The target was a phosphopantetheine-binding protein from Paenibacillus, or possibly one domain of it: MLQTINETVLLILKRNLELDEGDSLELDDDLLLLGINSINFIRIVVDFETEFGFEFGEEELDYNLFRTAGKLIEYIENKLEGVA

The starting design was a 71-residue minibinder: SSESSSSSERRRRRRPRLLPLIRQFLRQLRRARRARAGAETEEEEEEEEETIEEAERELEEYMDFLDEEAA

Computed backbone of the complex, before any changes:
Amino acid sequence: MLQTINETVLLILKRNLELDEGDSLELDDDLLLLGINSINFIRIVVDFETEFGFEFGEEELDYNLFRTAGKLIEYIENKLEGVA
Amino acid sequence: SSESSSSSERRRRRRPRLLPLIRQFLRQLRRARRARAGAETEEEEEEEEETIEEAERELEEYMDFLDEEAA
């Protein structure tokens, strides 16, 4: 029924990092090498918030905390468990 | 080396102005996303886009400023 959190996170990341949807993005790829910065990270955050229905905390607005898609997925899962 | 841990702890409080700018950009994006869901005209969508672009420019300029100070 729903896409997995993994699939959704990877789609949003590809969209914001100027990767094609056909490009491979692994959970342990380094997002800094893929071009993440403070600006596009905030765009990514809002896309996650819109899709998953929660808001990032102010202390989690630092892209250095989320060097990989796996870190983002872990954070999102934790937030969804706390919100539900 | 020997100065790193004391300086780091003091520095974690010294730049609250960066956080307000990031929070402002985030708030404008959140507002634009919500307004876009309710917007029915191209004019409303363009207004929200301009607001986002202004906030993004301010944050980008501030981040460039921080980069120069760190150098």

The site centred on a target helix exposing hydrophobic Ile39, Ile42 and Val46 around Arg43, with Leu61 nearby and an acidic flank of Glu49, Glu55 and Glu58. The binder covered it mainly with its first helix, assisted by its second. All structures and binding effects here are computed predictions, not measurements.

Trial 1, Leu29Tyr + Glu60Ile, seemed to hurt predicted binding. The binder's Leu29 had rested against target Ile42, Arg43 and Val46, while Glu60 only grazed target Ile39. The variant had no reliable pose. Tyrosine may have been too bulky, but the mutations were not separated.

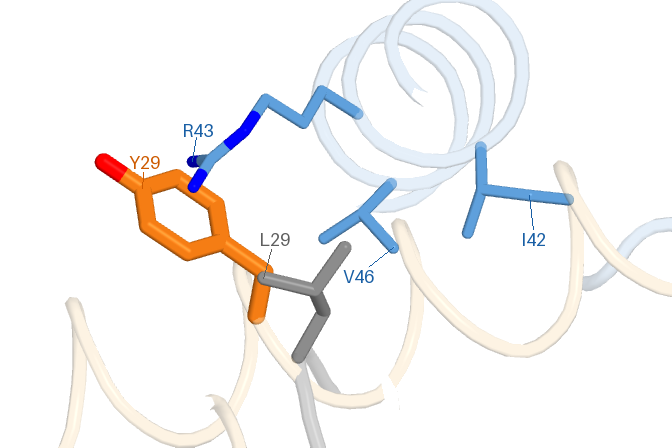
Leu29Tyr laid onto the earlier pose near target Ile42, Arg43 and Val46, with the old side chain gray, the new one orange and target residues blue. The close-ups each come from a single predicted structure, whose polar contacts are dashed; a bond that most other predictions lack is treated as absent in the text.

In trial 2, Ile22Val + Phe25Ala presumably made the binder inferior to the incumbent, the best design so far. Ile22 had touched target Ile42 and Leu61, and Phe25 had covered target Ile39 and Ile42. No convincing complex emerged, plausibly because smaller side chains buried less hydrophobic surface.

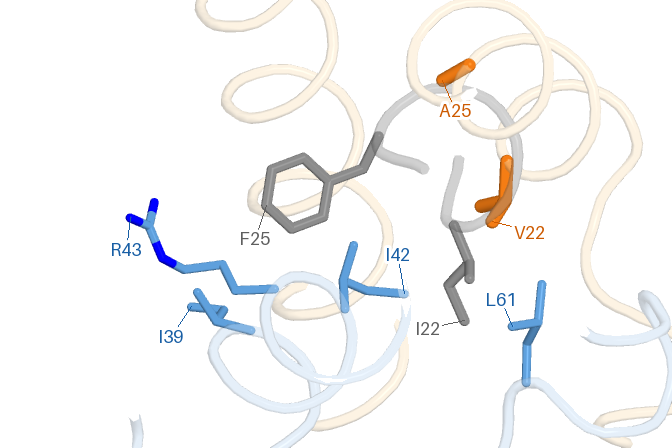
Ile22Val + Phe25Ala near target Ile39, Ile42, Arg43 and Leu61.

The Ile22Met + Arg30Ala variant of trial 3 was modelled as a weaker binder, with an uncertain pose. Arg30 had formed a salt bridge with target Glu49, lain against Glu55 and hydrogen-bonded to the Phe56 backbone. Alanine offers neither charge nor a side-chain donor, though the change at position 22 clouded attribution.

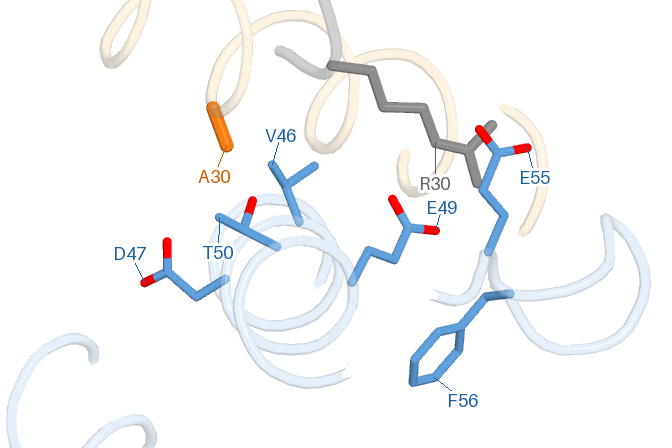
Arg30Ala laid onto the earlier pose near target Glu49, Glu55 and Phe56.

Trial 4, Leu59Arg + Glu60Arg, appeared to harm predicted binding. The binder's Leu59 had packed against target Ile39, and the variant could not be placed with confidence. Exchanging that greasy contact for a charge may have been costly.

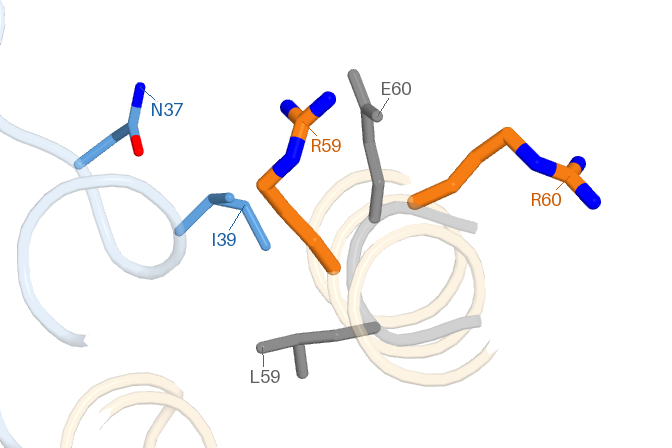
Leu59Arg + Glu60Arg laid onto the earlier pose near target Asn37 and Ile39.

In trial 5, Glu56Asp left the binder below the incumbent in expected affinity, without a dependable pose. The binder's Glu56 had both leaned on target Ile39 and paired with Arg43. Aspartate keeps the charge but is one methylene shorter, suggesting that reach mattered.

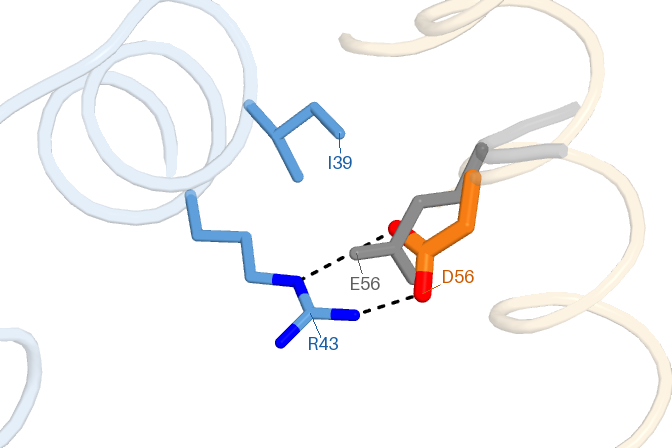
Glu56Asp near target Ile39 and Arg43.

The Leu19Ile + Ile22Val variant of trial 6 was seemingly no different as a modelled binder and was not kept. Position 19 made no stable contact either way, and Val22 held target Ile42 but lost Leu61. This tolerance pointed to Phe25Ala as the likelier problem in trial 2.

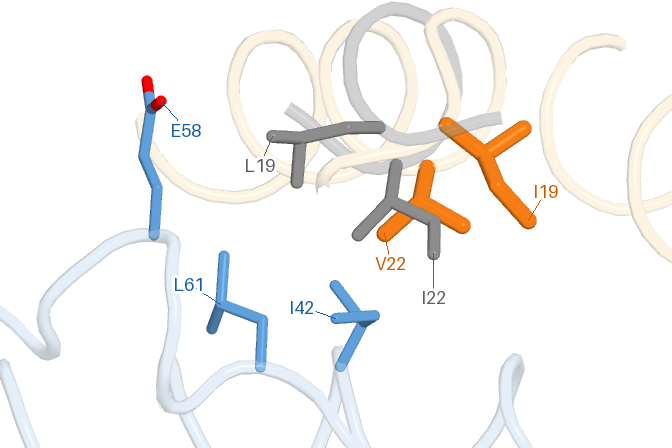
Leu19Ile + Ile22Val near target Ile42, Glu58 and Leu61.

Trial 7, Arg30His, seemed to weaken computed binding and yielded no trustworthy pose. Histidine is shorter than arginine and mostly neutral, so it probably could not bridge target Glu49 and the Phe56 backbone.

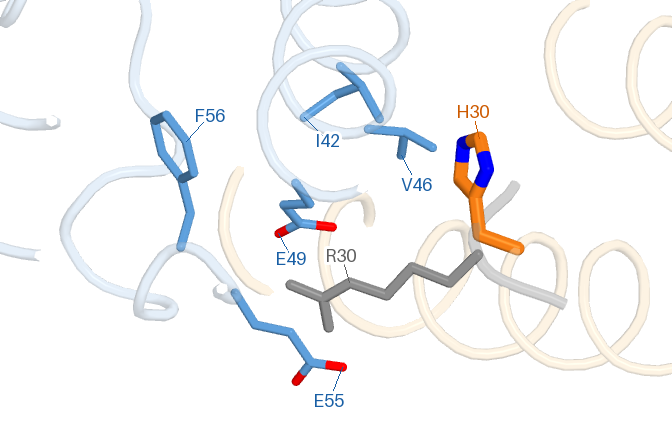
Arg30His laid onto the earlier pose near target Glu49, Glu55 and Phe56.

In trial 8, Ile22Met + Glu60Arg made the binder superior in predicted binding, and it became the incumbent. Flexible Met22 gave up target Leu61 but reached Ser38 and Phe41 while retaining Ile42. Arg60 settled against target Ile39, presumably through its long aliphatic stem. Elsewhere, binder Arg33 gained a hydrogen bond to target Thr50, binder Leu59 met target Ser38, and binder Met63 met target Asn37. Neither mutation earned sole credit, but their success together cast suspicion on their earlier partners, Arg30Ala and Leu59Arg.

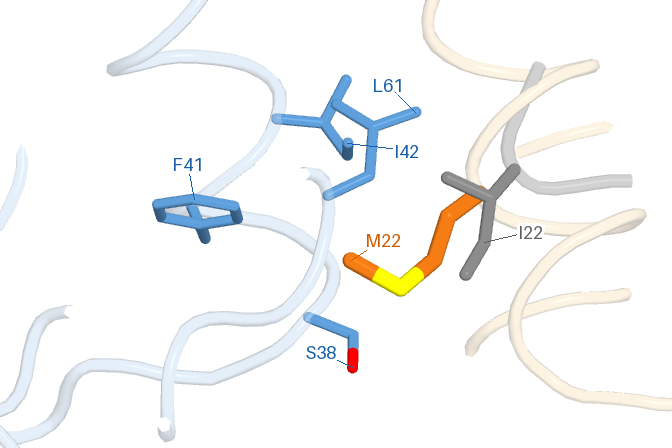
Ile22Met near target Ser38, Phe41, Ile42 and Leu61.

The Met22Leu + Leu59Arg variant of trial 9 was modelled as a far weaker binder, with no credible pose. It altered Met22's packing on target Ser38, Phe41 and Ile42, and Leu59's on Ser38 and Ile39. Arginine at 59 was again suspect, although Leu22 may have contributed.

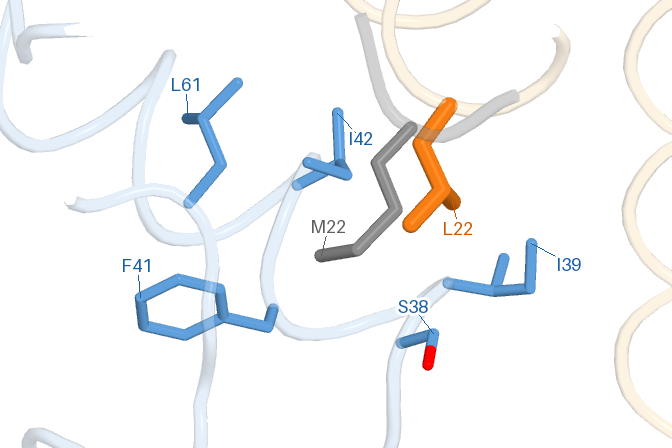
Met22Leu near target Ser38, Phe41, Ile42 and Leu61.

Trial 10, Arg23Ala + Glu53Ala, seemed not to matter for predicted binding and was set aside. Ala23 still touched target Glu58 without the former salt bridge, and binder position 53 made no lasting contact. That ion pair looked dispensable.

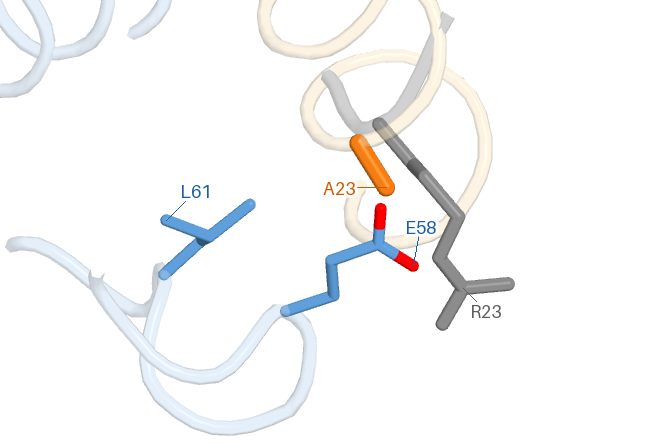
Arg23Ala near target Glu58 and Leu61.

In trial 11, Arg15His + Ile52Val lifted expected binding above the incumbent's and was carried forward. Neither binder position touched the target consistently before or after, and Met22 lost target Phe41. The contacts did not explain the gain.

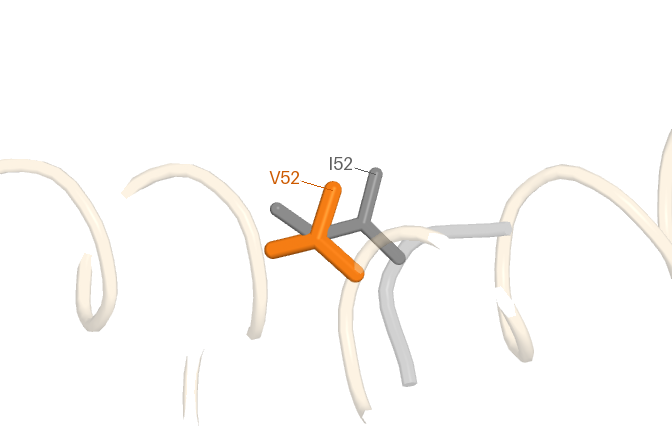
Ile52Val, with no target residue close enough to draw.

The Arg27His + Arg30Tyr variant of trial 12 was seemingly a weaker binder in the model. His27 lost the salt bridge to target Glu58. Tyr30 packed against target Val46 and Glu49 and hydrogen-bonded to the latter, but forfeited arginine's salt bridges to Glu49 and Glu55 and its bond to the Phe56 backbone. Binder Leu26 also left target Leu61. Largely neutral rings appeared to suit this acidic flank poorly.

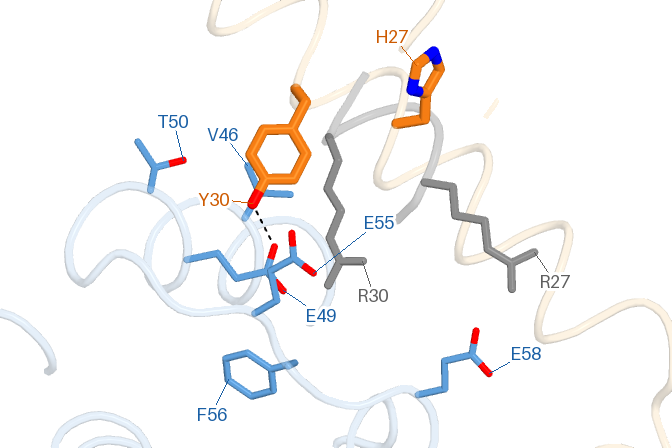
Arg27His + Arg30Tyr near target Glu49, Glu55, Phe56 and Glu58.

Trial 13, Arg23Ala + Ala32Leu, appeared to help predicted binding and gave a new incumbent. Ala23 again kept contact with target Glu58 while dropping the salt bridge, and position 32 had no steady target partner. Since Arg23Ala had been part of a neutral pair before, Leu32 may have helped indirectly, but the backgrounds differed and the contacts offered no explanation.

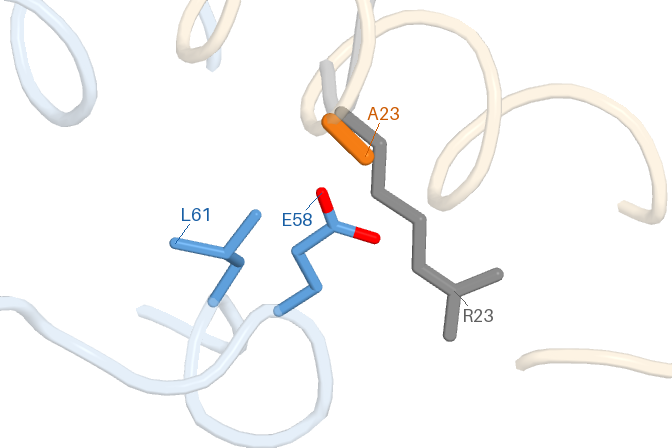
Arg23Ala beside target Glu58 and Leu61.

In trial 14, Pro16Ala made the binder better than the incumbent in computed binding and was adopted. Neither residue held a target contact, but proline lacks the backbone hydrogen that helices use, so alanine may have regularised the first helix. Binder His15 now met target Asp62, while binder Leu29 lost target Ile42 and binder Met63 lost target Ser38. Binder Arg11 also approached target Arg67, a potentially repulsive pairing.

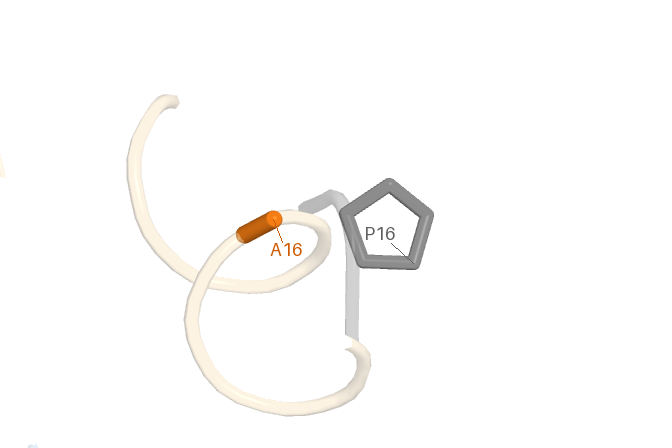
Pro16Ala with the old binder laid onto the new pose and no target residue close enough to draw.

The Arg30Tyr variant of trial 15 was predicted to be a far weaker binder, and its pose was unresolved. Made alone, the mutation showed that Arg27His was not needed for a loss. The likely cause was removal of arginine's links to target Glu49, Glu55 and Phe56.

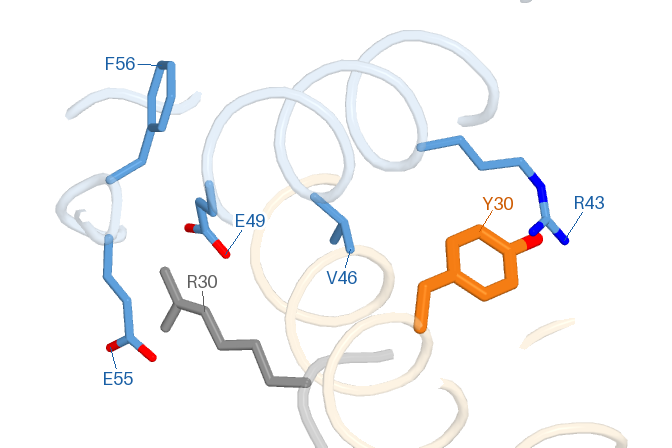
Arg30Tyr laid onto the earlier pose near target Glu49, Glu55 and Phe56.

Trial 16, Glu40Ala, seemed to leave modelled binding unchanged and was not retained. This binder loop position had no persistent target contact with either side chain.

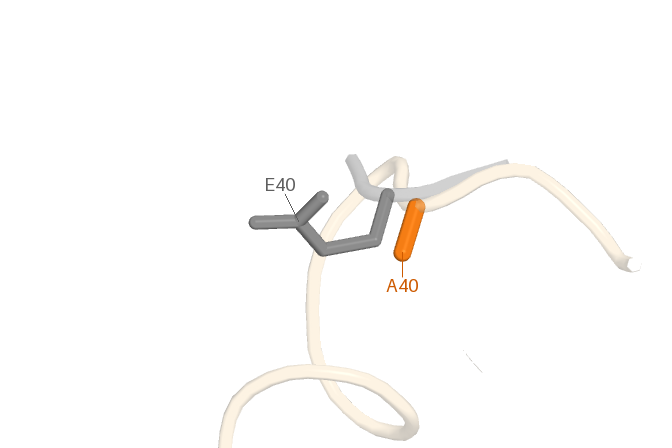
Glu40Ala, with no target residue near enough to draw.

In trial 17, Phe25Met + Arg60Trp put the binder behind the incumbent in predicted affinity. Met25 still touched target Ile39, Ile42 and Arg43, Trp60 still touched Ile39, and binder Leu29 regained Ile42. The contacts did not account for the decline, though losing the aromatic face at 25 or the charge at 60 might.

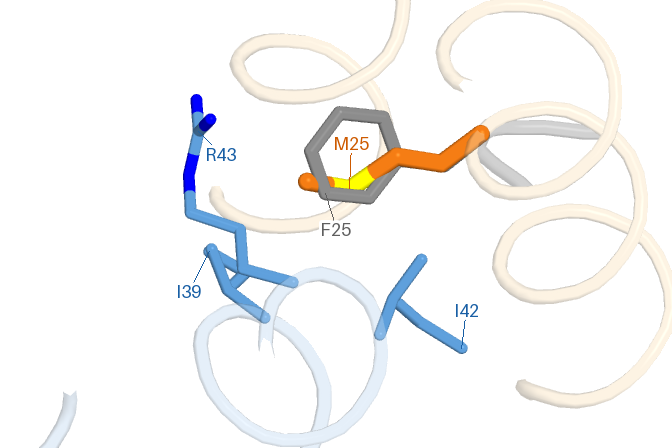
Phe25Met near target Ile39, Ile42 and Arg43.

The best design was the incumbent from trial 14, carrying Arg15His + Pro16Ala + Ile22Met + Arg23Ala + Ala32Leu + Ile52Val + Glu60Arg. It was predicted to bind far better than the start, with a confidently modelled interface: SSESSSSSERRRRRHARLLPLMAQFLRQLRRLRRARAGAETEEEEEEEEETVEEAERELREYMDFLDEEAA

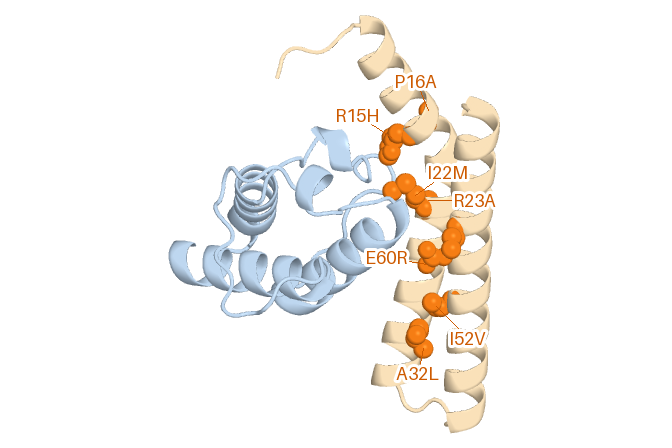
The final complex, with the target pale blue, the binder pale orange and side chains that differ from the start as orange spheres.

The predictions favored hydrophobic cover over target Ile39, Ile42, Val46 and Leu61, supplied by binder Met22, Phe25, Leu26, Leu29 and Leu59, with Arg60 and Met63 adding to the packing on Ile39. Position 22 allowed some variety. Variants with Ala25, Met25, Tyr29 or Arg59 fared worse, although each carried a second mutation.

On the acidic flank, the predictions favored long, positive side chains. The clearest case was binder Arg30, engaging target Glu49, Glu55 and the Phe56 backbone, where every replacement tried was in a losing variant. Binder Arg33 shared those glutamates and Arg27 paired with target Glu58, so position 23 could be small. Opposite target Arg43, binder position 56 preferred the full length of glutamate. Away from the contacts, alanine was favored over proline at binder position 16. The changes most consistently worth avoiding were replacing Arg30, shortening Glu56 and putting arginine in place of Leu59.